The target is a STAS domain-containing protein from Roseobacteraceae.

Target sequence: MSDMTAPKGKAAGTPIKLAERLDFAASESLAAAIGDRRGAALQLNAGNVRFISALSAEILMRARSEWQADGLGFGVVEPSTDFLQGLALLGIPENGLIREDVE

Starting binder sequence: SDFLEIIKDPGFKEIFKDYPILEIAIYIEFIQNTDDEKKKEFYFKEAMKTLKKNKKSLRKPFGENLSDEELEESVKSFLKN

Co-folded model of the target and the binder:
Amino acid sequence: MSDMTAPKGKAAGTPIKLAERLDFAASESLAAAIGDRRGAALQLNAGNVRFISALSAEILMRARSEWQADGLGFGVVEPSTDFLQGLALLGIPENGLIREDVE
Amino acid sequence: SDFLEIIKDPGFKEIFKDYPILEIAIYIEFIQNTDDEKKKEFYFKEAMKTLKKNKKSLRKPFGENLSDEELEESVKSFLKN
Repeated sequence: MSDMTAPKGKAAGTPIKLAERLDFAASESLAAAIGDRRGAALQLNAGNVRFISALSAEILMRARSEWQADGLGFGVVEPSTDFLQGLALLGIPENGLIREDVE
Repeated sequence: SDFLEIIKDPGFKEIFKDYPILEIAIYIEFIQNTDDEKKKEFYFKEAMKTLKKNKKSLRKPFGENLSDEELEESVKSFLKN
């Protein structure tokens, strides 16, 4: 018997690969892509991210909160150094958004 | 393009209660992306209210050794550009 059972809800689909530039102009498309996955566990692949705007970061923070309220897994995987640095500049600690145990 | 609806959303304020740097950065982005001078003035005033409530946290990105006046001027400079 294993206590490592995945969280309740549908299994995550293919991770959403985040764009290189999550700038202000990209924020609406980001929100839409995340919203289309509501109802299932979600992984975001941040390996290609080279820049993140404050509004895009808010969208990720809001999504994390919404998924947690739904009892579904939410995580950012393979975060690039630039992604982590962008969050740090915005005052968002690594443990405030990134879940390393979603696999 | 009417960012006032985003600011009025209670969820917006709830997420940012512990992240004042993020909140200030969003107001800067709104100012940079609107032509409406009345809205810019509103965003500027909201940003300054957050700054005055959270000066300790906001010194990191602008300079740990700044006086209050220097910190406000640095933020105002970002808000104008």

All structures and binding outcomes described here are computed predictions, not laboratory measurements.

## Variant 1: F3M

Binder F3, in helix 1, rests against target F24. What does the mutation F3M do?

Prediction: The variant ranks about level with the starting design, which remains the parent. M3 still meets target F24, suggesting that an aromatic ring is optional here. Binder I6 picks up target L55, while binder E29 trades packing against target S53 and A54 for a hydrogen bond to S53.

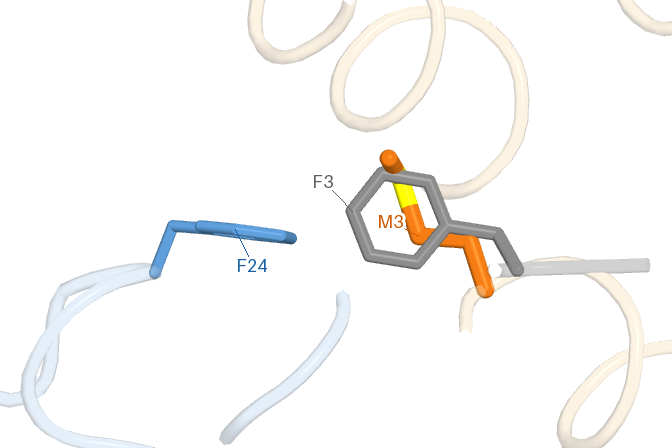
F3M beside target F24, with the old side chain gray, the new one orange and target residues blue. Here and below, any dashes link polar atoms that lie close in one sampled model; the text counts only contacts that most of the models share.

## Variant 2: L22W, E29T, N33Q

In binder helix 3, L22 contacts target A54, L90 and I92, E29 hydrogen-bonds to the backbone of target A54 and L55, and N33 touches target F24. What follows from L22W, E29T and N33Q?

Prediction: A large predicted loss, so the parent stays. No reliable bound arrangement emerges. Tryptophan may be too bulky, or threonine too short to replace glutamate's bonds.

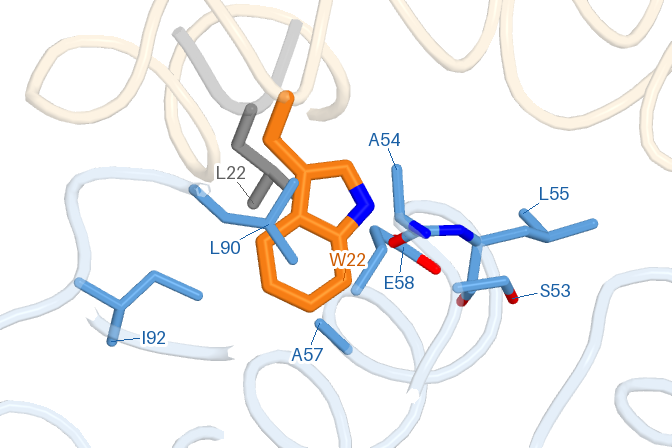
L22W, overlaid on the parent's pose, with target S53, A54, L55, L90 and I92.

## Variant 3: G11Q

Binder G11, in helix 2, only grazes target R62. Does adding a side chain through G11Q matter?

Prediction: The ranking hardly moves, and the mutation is not kept. Q11 hydrogen-bonds to target S65, perhaps merely replacing bonds to water.

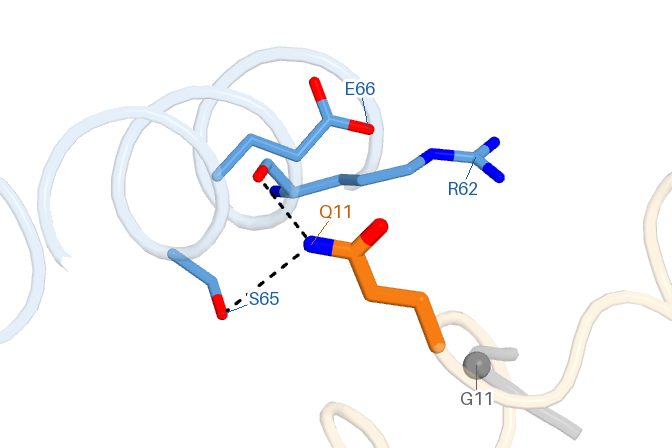
G11Q near target R62, S65 and E66.

## Variant 4: F78H

Binder F78, in helix 5, has no lasting contact with the target. How does F78H fare?

Prediction: It ranks better and becomes the parent. H78 lies against target L89 and hydrogen-bonds to its backbone. The likely advantage is a ring nitrogen, which allows a bond that phenylalanine's side chain cannot make.

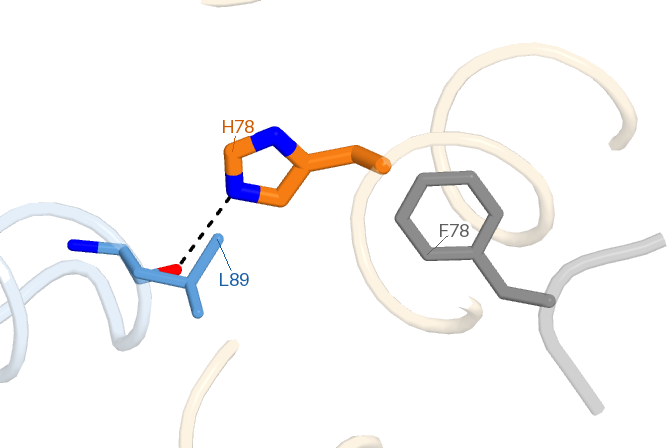
F78H beside target L89, with the old binder overlaid on the new pose.

## Variant 5: I21E

Binder I21, in helix 3, sits against target L90 and G91. What happens when I21E introduces a charge?

Prediction: This is a far poorer predicted binder, and it is dropped. E21 retains only target G91, binder H78 loses target L89, and binder I15 loses target M61. Placing a carboxylate beside a hydrophobic leucine is probably costly.

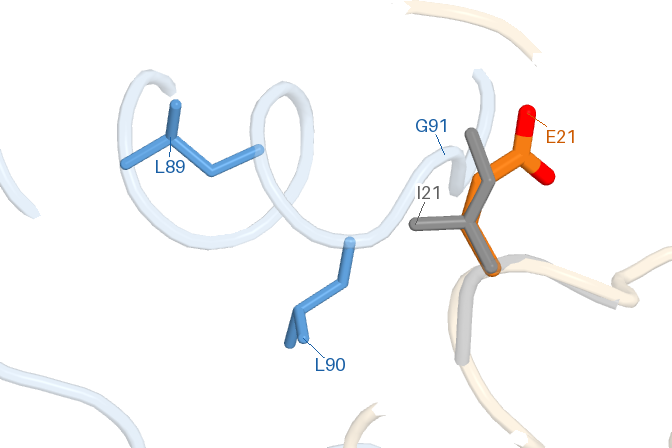
I21E with target L89, L90 and G91.

## Variant 6: I15V, I21L

Binder I15, in helix 2, contacts target M61 and R62, while binder I21 meets target L90 and G91. What comes of I15V with I21L?

Prediction: The score is essentially unchanged, and the parent stays. V15 keeps only target R62, and L21 only target L90. Modest changes of shape seem tolerable when both side chains remain hydrophobic.

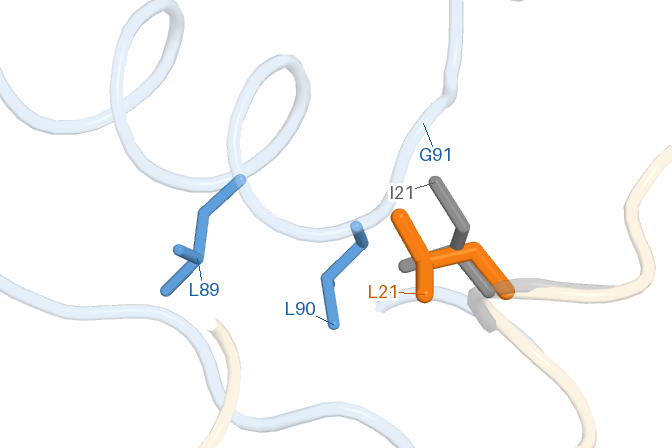
I21L with target L89, L90 and G91.

## Variant 7: I21L, I26V, P61M

In binder helix 3, I21 touches target L90 and G91, and I26 touches target A54 and E58. Binder P61, in helix 4, has no regular target partner. How do I21L, I26V and P61M perform together?

Prediction: A predicted gain, and all three carry forward. L21 keeps target L90, V26 keeps target A54, and binder M61 brushes target G91. Binder Y19 loses target P93. These contacts do not explain the gain.

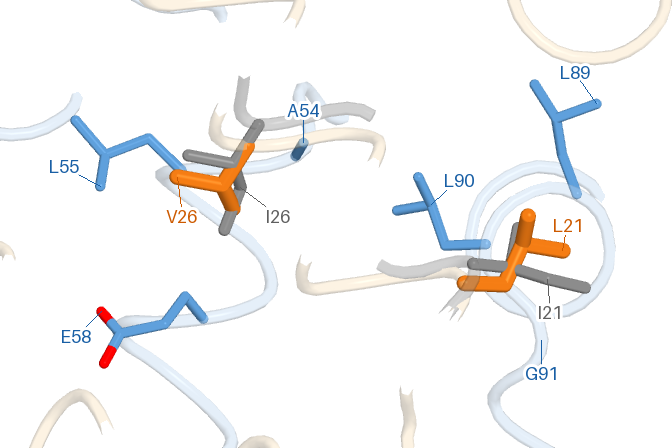
I21L and I26V with target A54, L55, E58, L89, L90 and G91.

## Variant 8: D9I, L22I, E29F, N33L

Binder loop residue D9 forms a salt bridge with target R62. Binder L22 meets target A54, L90 and I92, binder E29 hydrogen-bonds to target S53, A54 and L55, and binder N33 touches target F24. What do D9I, L22I, E29F and N33L do?

Prediction: The variant ranks far worse and is discarded. Its placement on the target is uncertain. Removing both carboxylates, with their salt bridge and hydrogen bonds, is a plausible cause.

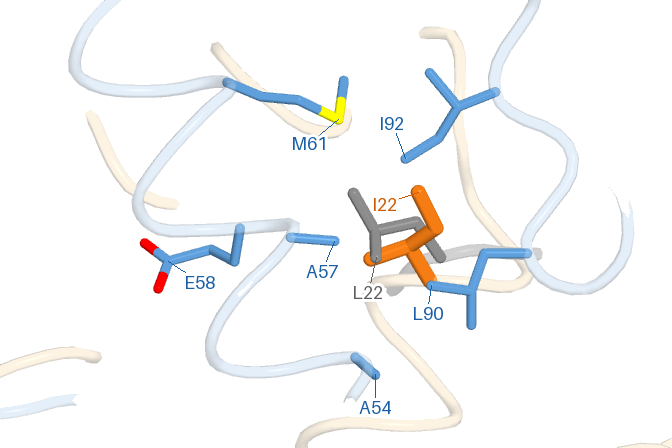
L22I with target A54, A57, E58, M61, L90 and I92.

## Variant 9: F12Y, L21H, L22M, H78E

Binder F12, in helix 2, contacts target E58. Binder L21 and L22 both meet target L90, with L22 adding a backbone-to-backbone hydrogen bond, and binder H78 holds target L89. What is the effect of F12Y, L21H, L22M and H78E?

Prediction: The result is far inferior by the score, and none is kept. Y12 retains target E58 and H21 bonds to the backbone of target G91. However, M22 shifts toward target A57, E58 and M61, and E78 disengages. Losing hold of target L89 and L90 probably matters.

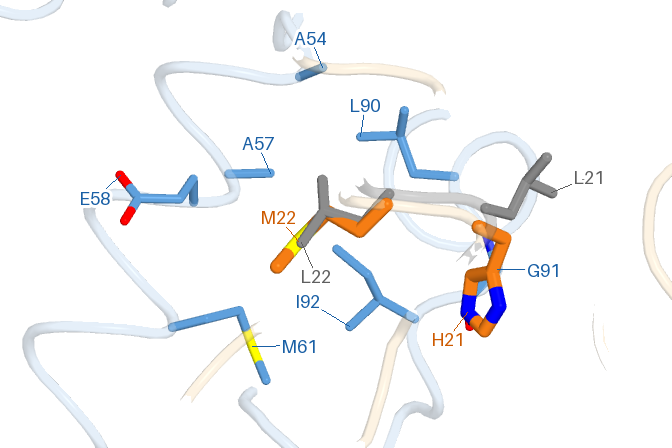
L22M and L21H with target A54, A57, E58, M61, L90, G91 and I92.

## Variant 10: F3M, G11E, N33H, K80L

Binder F3 and N33 both touch target F24, binder G11 grazes target R62, and binder K80, in helix 5, has no stable target contact. Where do F3M, G11E, N33H and K80L leave the design?

Prediction: It is a better predicted binder and the new parent. M3 and H33 keep target F24, and L80 stays unengaged. E11 hydrogen-bonds to target S65, though near the like charge of target E66. F3M alone was neutral earlier, but no single mutation can be credited.

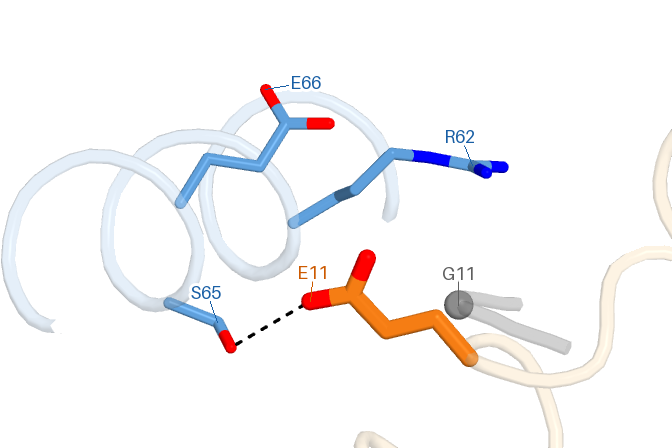
G11E near target R62, S65 and E66.

## Variant 11: S1I, F16L

Binder S1, in the N-terminal loop, lightly touches target E28, and binder F16, in helix 2, leans on target E58. How does S1I with F16L rank?

Prediction: It is superior by the score, and both mutations are kept. I1 packs against target F24, E28 and L55, and its backbone hydrogen-bonds to E28. L16 retains target E58, while binder L22 gains target A57. Fuller coverage of the hydrophobic patch may help, although neither mutation is tested alone.

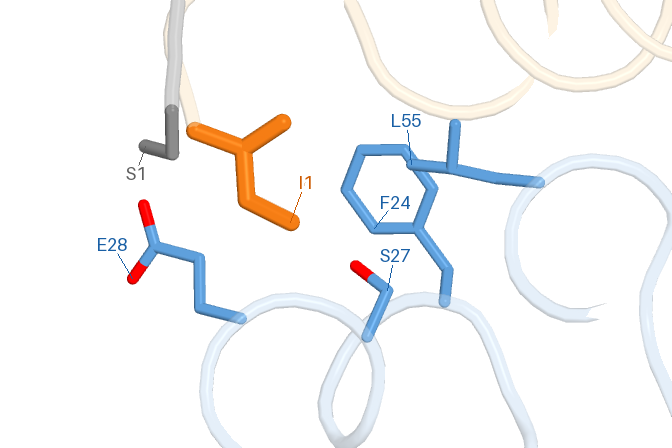
S1I with target F24, S27, E28 and L55.

## Variant 12: E11S, I15L, F30Y, H33N

In this parent, binder E11 only skims target R62, and binder I15 contacts target M61 and R62. In binder helix 3, F30 covers target F24 and L55, and H33 also meets F24. What results from E11S, I15L, F30Y and H33N?

Prediction: A predicted loss, leaving the parent in place. S11 hydrogen-bonds to target R62, and the other three keep their partners. Binder I1 loses its bond to target E28 and binder L22 loses target A57, so the overall fit may have shifted.

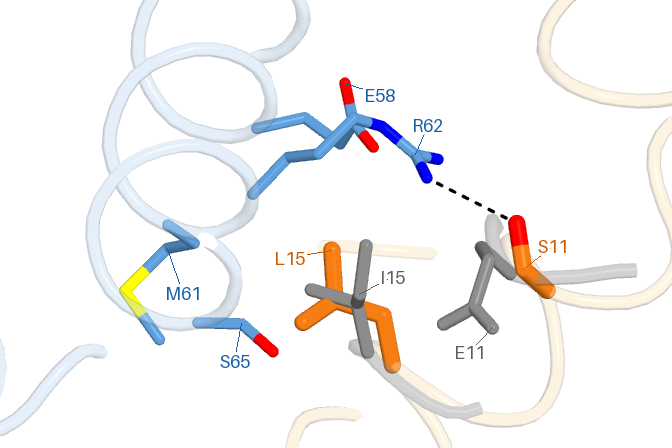
I15L and E11S with target E58, M61, R62 and S65.

## Variant 13: L21M, H78W

Binder L21 rests on target L90, and binder H78 both touches and hydrogen-bonds to target L89. What changes with L21M and H78W?

Prediction: The pair ranks worse and is set aside. W78 preserves both interactions with target L89, whereas M21 moves from target L90 to G91. That move may be the cost, though tryptophan's bulk could also contribute.

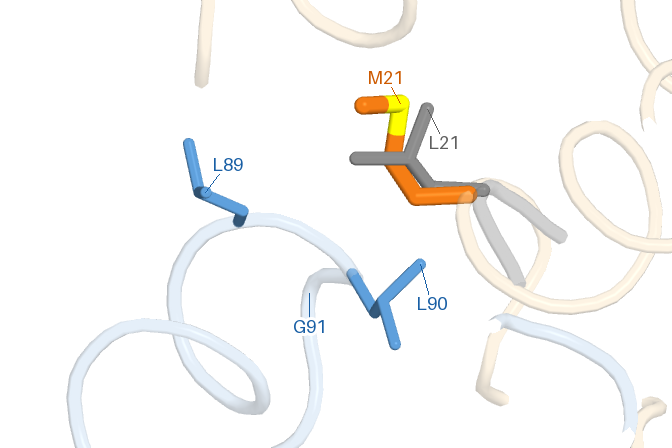
L21M with target L89, L90 and G91.

## Variant 14: I1R, Y19D, L21Q, H33L

Binder I1 and H33 share target F24, binder loop residue Y19 contacts target M61 and P93, and binder L21 meets target L90. How do I1R, Y19D, L21Q and H33L fare?

Prediction: They give a much poorer predicted binder, and the parent stays. R1 and D19 make only glancing contacts. L33 keeps target F24, while Q21 touches target L90 and G91 and bonds to the backbone of target L89. Lost packing at binder positions 1 and 19 may outweigh that bond.

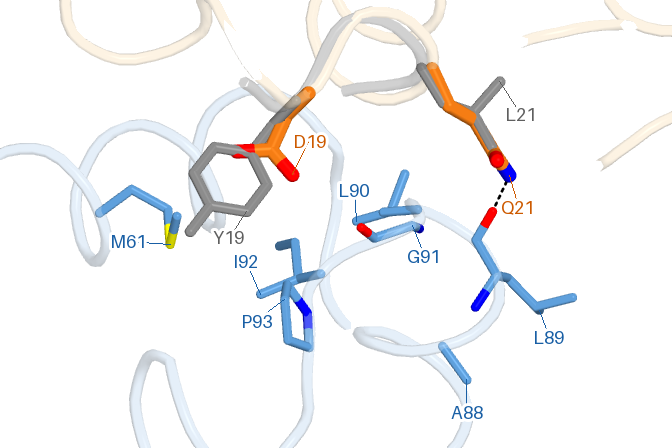
Y19D and L21Q with target M61, L89, L90, G91, I92 and P93.

## Variant 15: E11Q, L16F

In binder helix 2, E11 brushes target R62 and L16 lies against target E58. What do E11Q and the reversion L16F bring?

Prediction: The predicted loss is large, and neither is kept. Q11 grazes target R62 and E66, F16 still meets target E58, and binder L22 loses target A57. Such small contact changes do not account for the size of the drop.

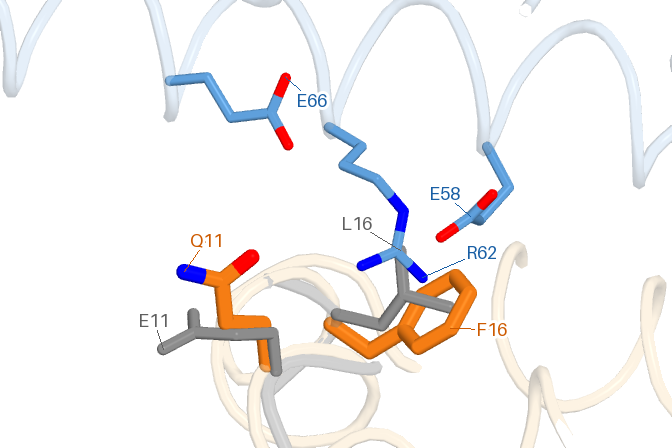
L16F and E11Q with target E58, R62 and E66.

## Variant 16: V26N

Binder V26, in helix 3, touches target A54. What does a polar side chain do here, through V26N?

Prediction: The variant roughly ties with the parent and is not adopted. N26 keeps the contact and hydrogen-bonds to the backbone of target A54 and L55. These bonds may just repay the cost of stripping water from the amide.

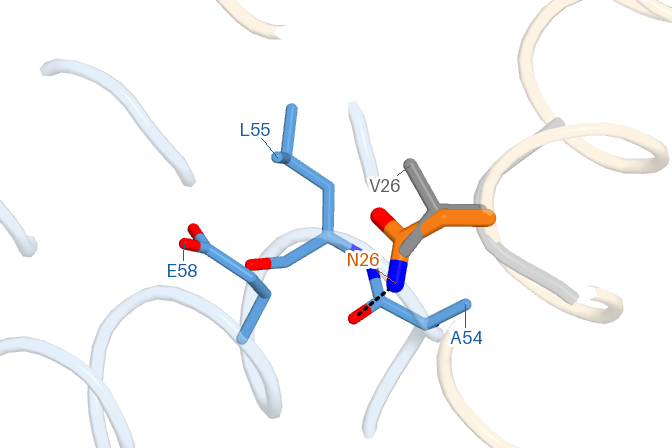
V26N with target A54, L55 and E58.

## Variant 17: I1V, E11R, L22A, E29P

Binder I1 covers target F24, E28 and L55, and binder E11 skims target R62. Binder L22 sits among target A54, A57, L90 and I92, while binder E29 hydrogen-bonds to target S53, A54 and L55. What follows from I1V, E11R, L22A and E29P?

Prediction: The variant ranks far worse and is rejected. V1 keeps only target E28. R11 forms a salt bridge with target E66 but sits against positively charged target R62. A22 loses target A54 and A57, and P29 has no lasting contact. Reduced packing and lost hydrogen bonds probably contribute, and proline may distort the helix.

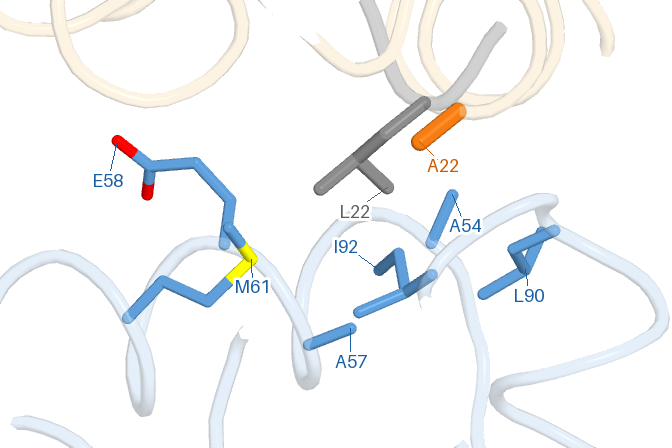
L22A with target A54, A57, E58, M61, L90 and I92.

## Variant 18: D9M, F30Y

Binder D9 pairs with the opposite charge of target R62, and binder F30 lies against target F24 and L55. How does D9M with F30Y compare?

Prediction: It is inferior by the score, so the parent stands. M9 only grazes target R62. Y30 keeps both partners, but binder I1 and M3 lose target F24. The missing salt bridge, the added hydroxyl or both could be responsible.

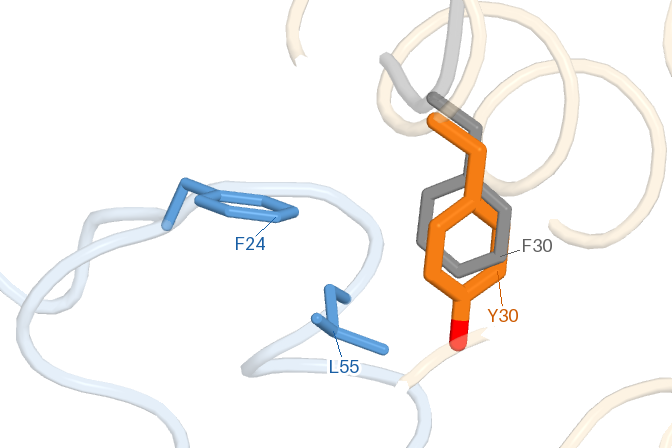
F30Y with target F24 and L55.

## What this target wants from a binder

The best design overall is variant 11, which ranks far better than the start and has a confidently predicted interface. It carries S1I, F3M, G11E, F16L, I21L, I26V, N33H, P61M, F78H and K80L.

Final binder sequence: IDMLEIIKDPEFKEILKDYPLLEIAVYIEFIQHTDDEKKKEFYFKEAMKTLKKNKKSLRKMFGENLSDEELEESVKSHLLN

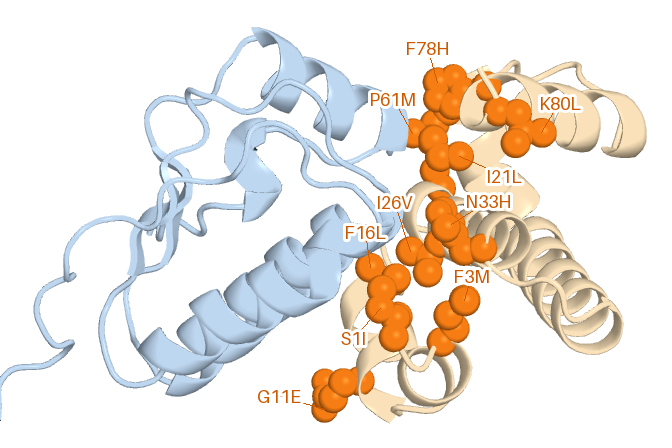
The final complex, with the target pale blue, the binder pale orange and side chains that differ from the start as orange spheres.

The predictions favor hydrophobic coverage of two target patches. Around target F24 and L55, the binder supplies I1, M3, I6 and F30, with H33 alongside. At target L90, they favor leucines at binder positions 21 and 22, the latter also reaching target A54, A57 and I92. Binder F12, I15, L16 and Y19 extend the packing across target E58, M61, R62 and P93.

The favored polar groups have specific partners: binder E29 bonds to target S53 and the backbone of A54 and L55, binder D9 pairs with target R62, and binder H78 bonds to the backbone of target L89. Only F78H shows a predicted gain in isolation. Binder position 3 accepts phenylalanine or methionine, and position 26 valine or asparagine.

The predictions argue most directly against a negative charge at binder position 21. With less certainty, because the mutations come in groups, they also disfavor charges at binder positions 1 and 19, resizing L22, tyrosine at 30, and removing the carboxylates at 9 and 29. An extra hydrogen bond does not by itself ensure a predicted gain, particularly when hydrophobic packing is lost along the way.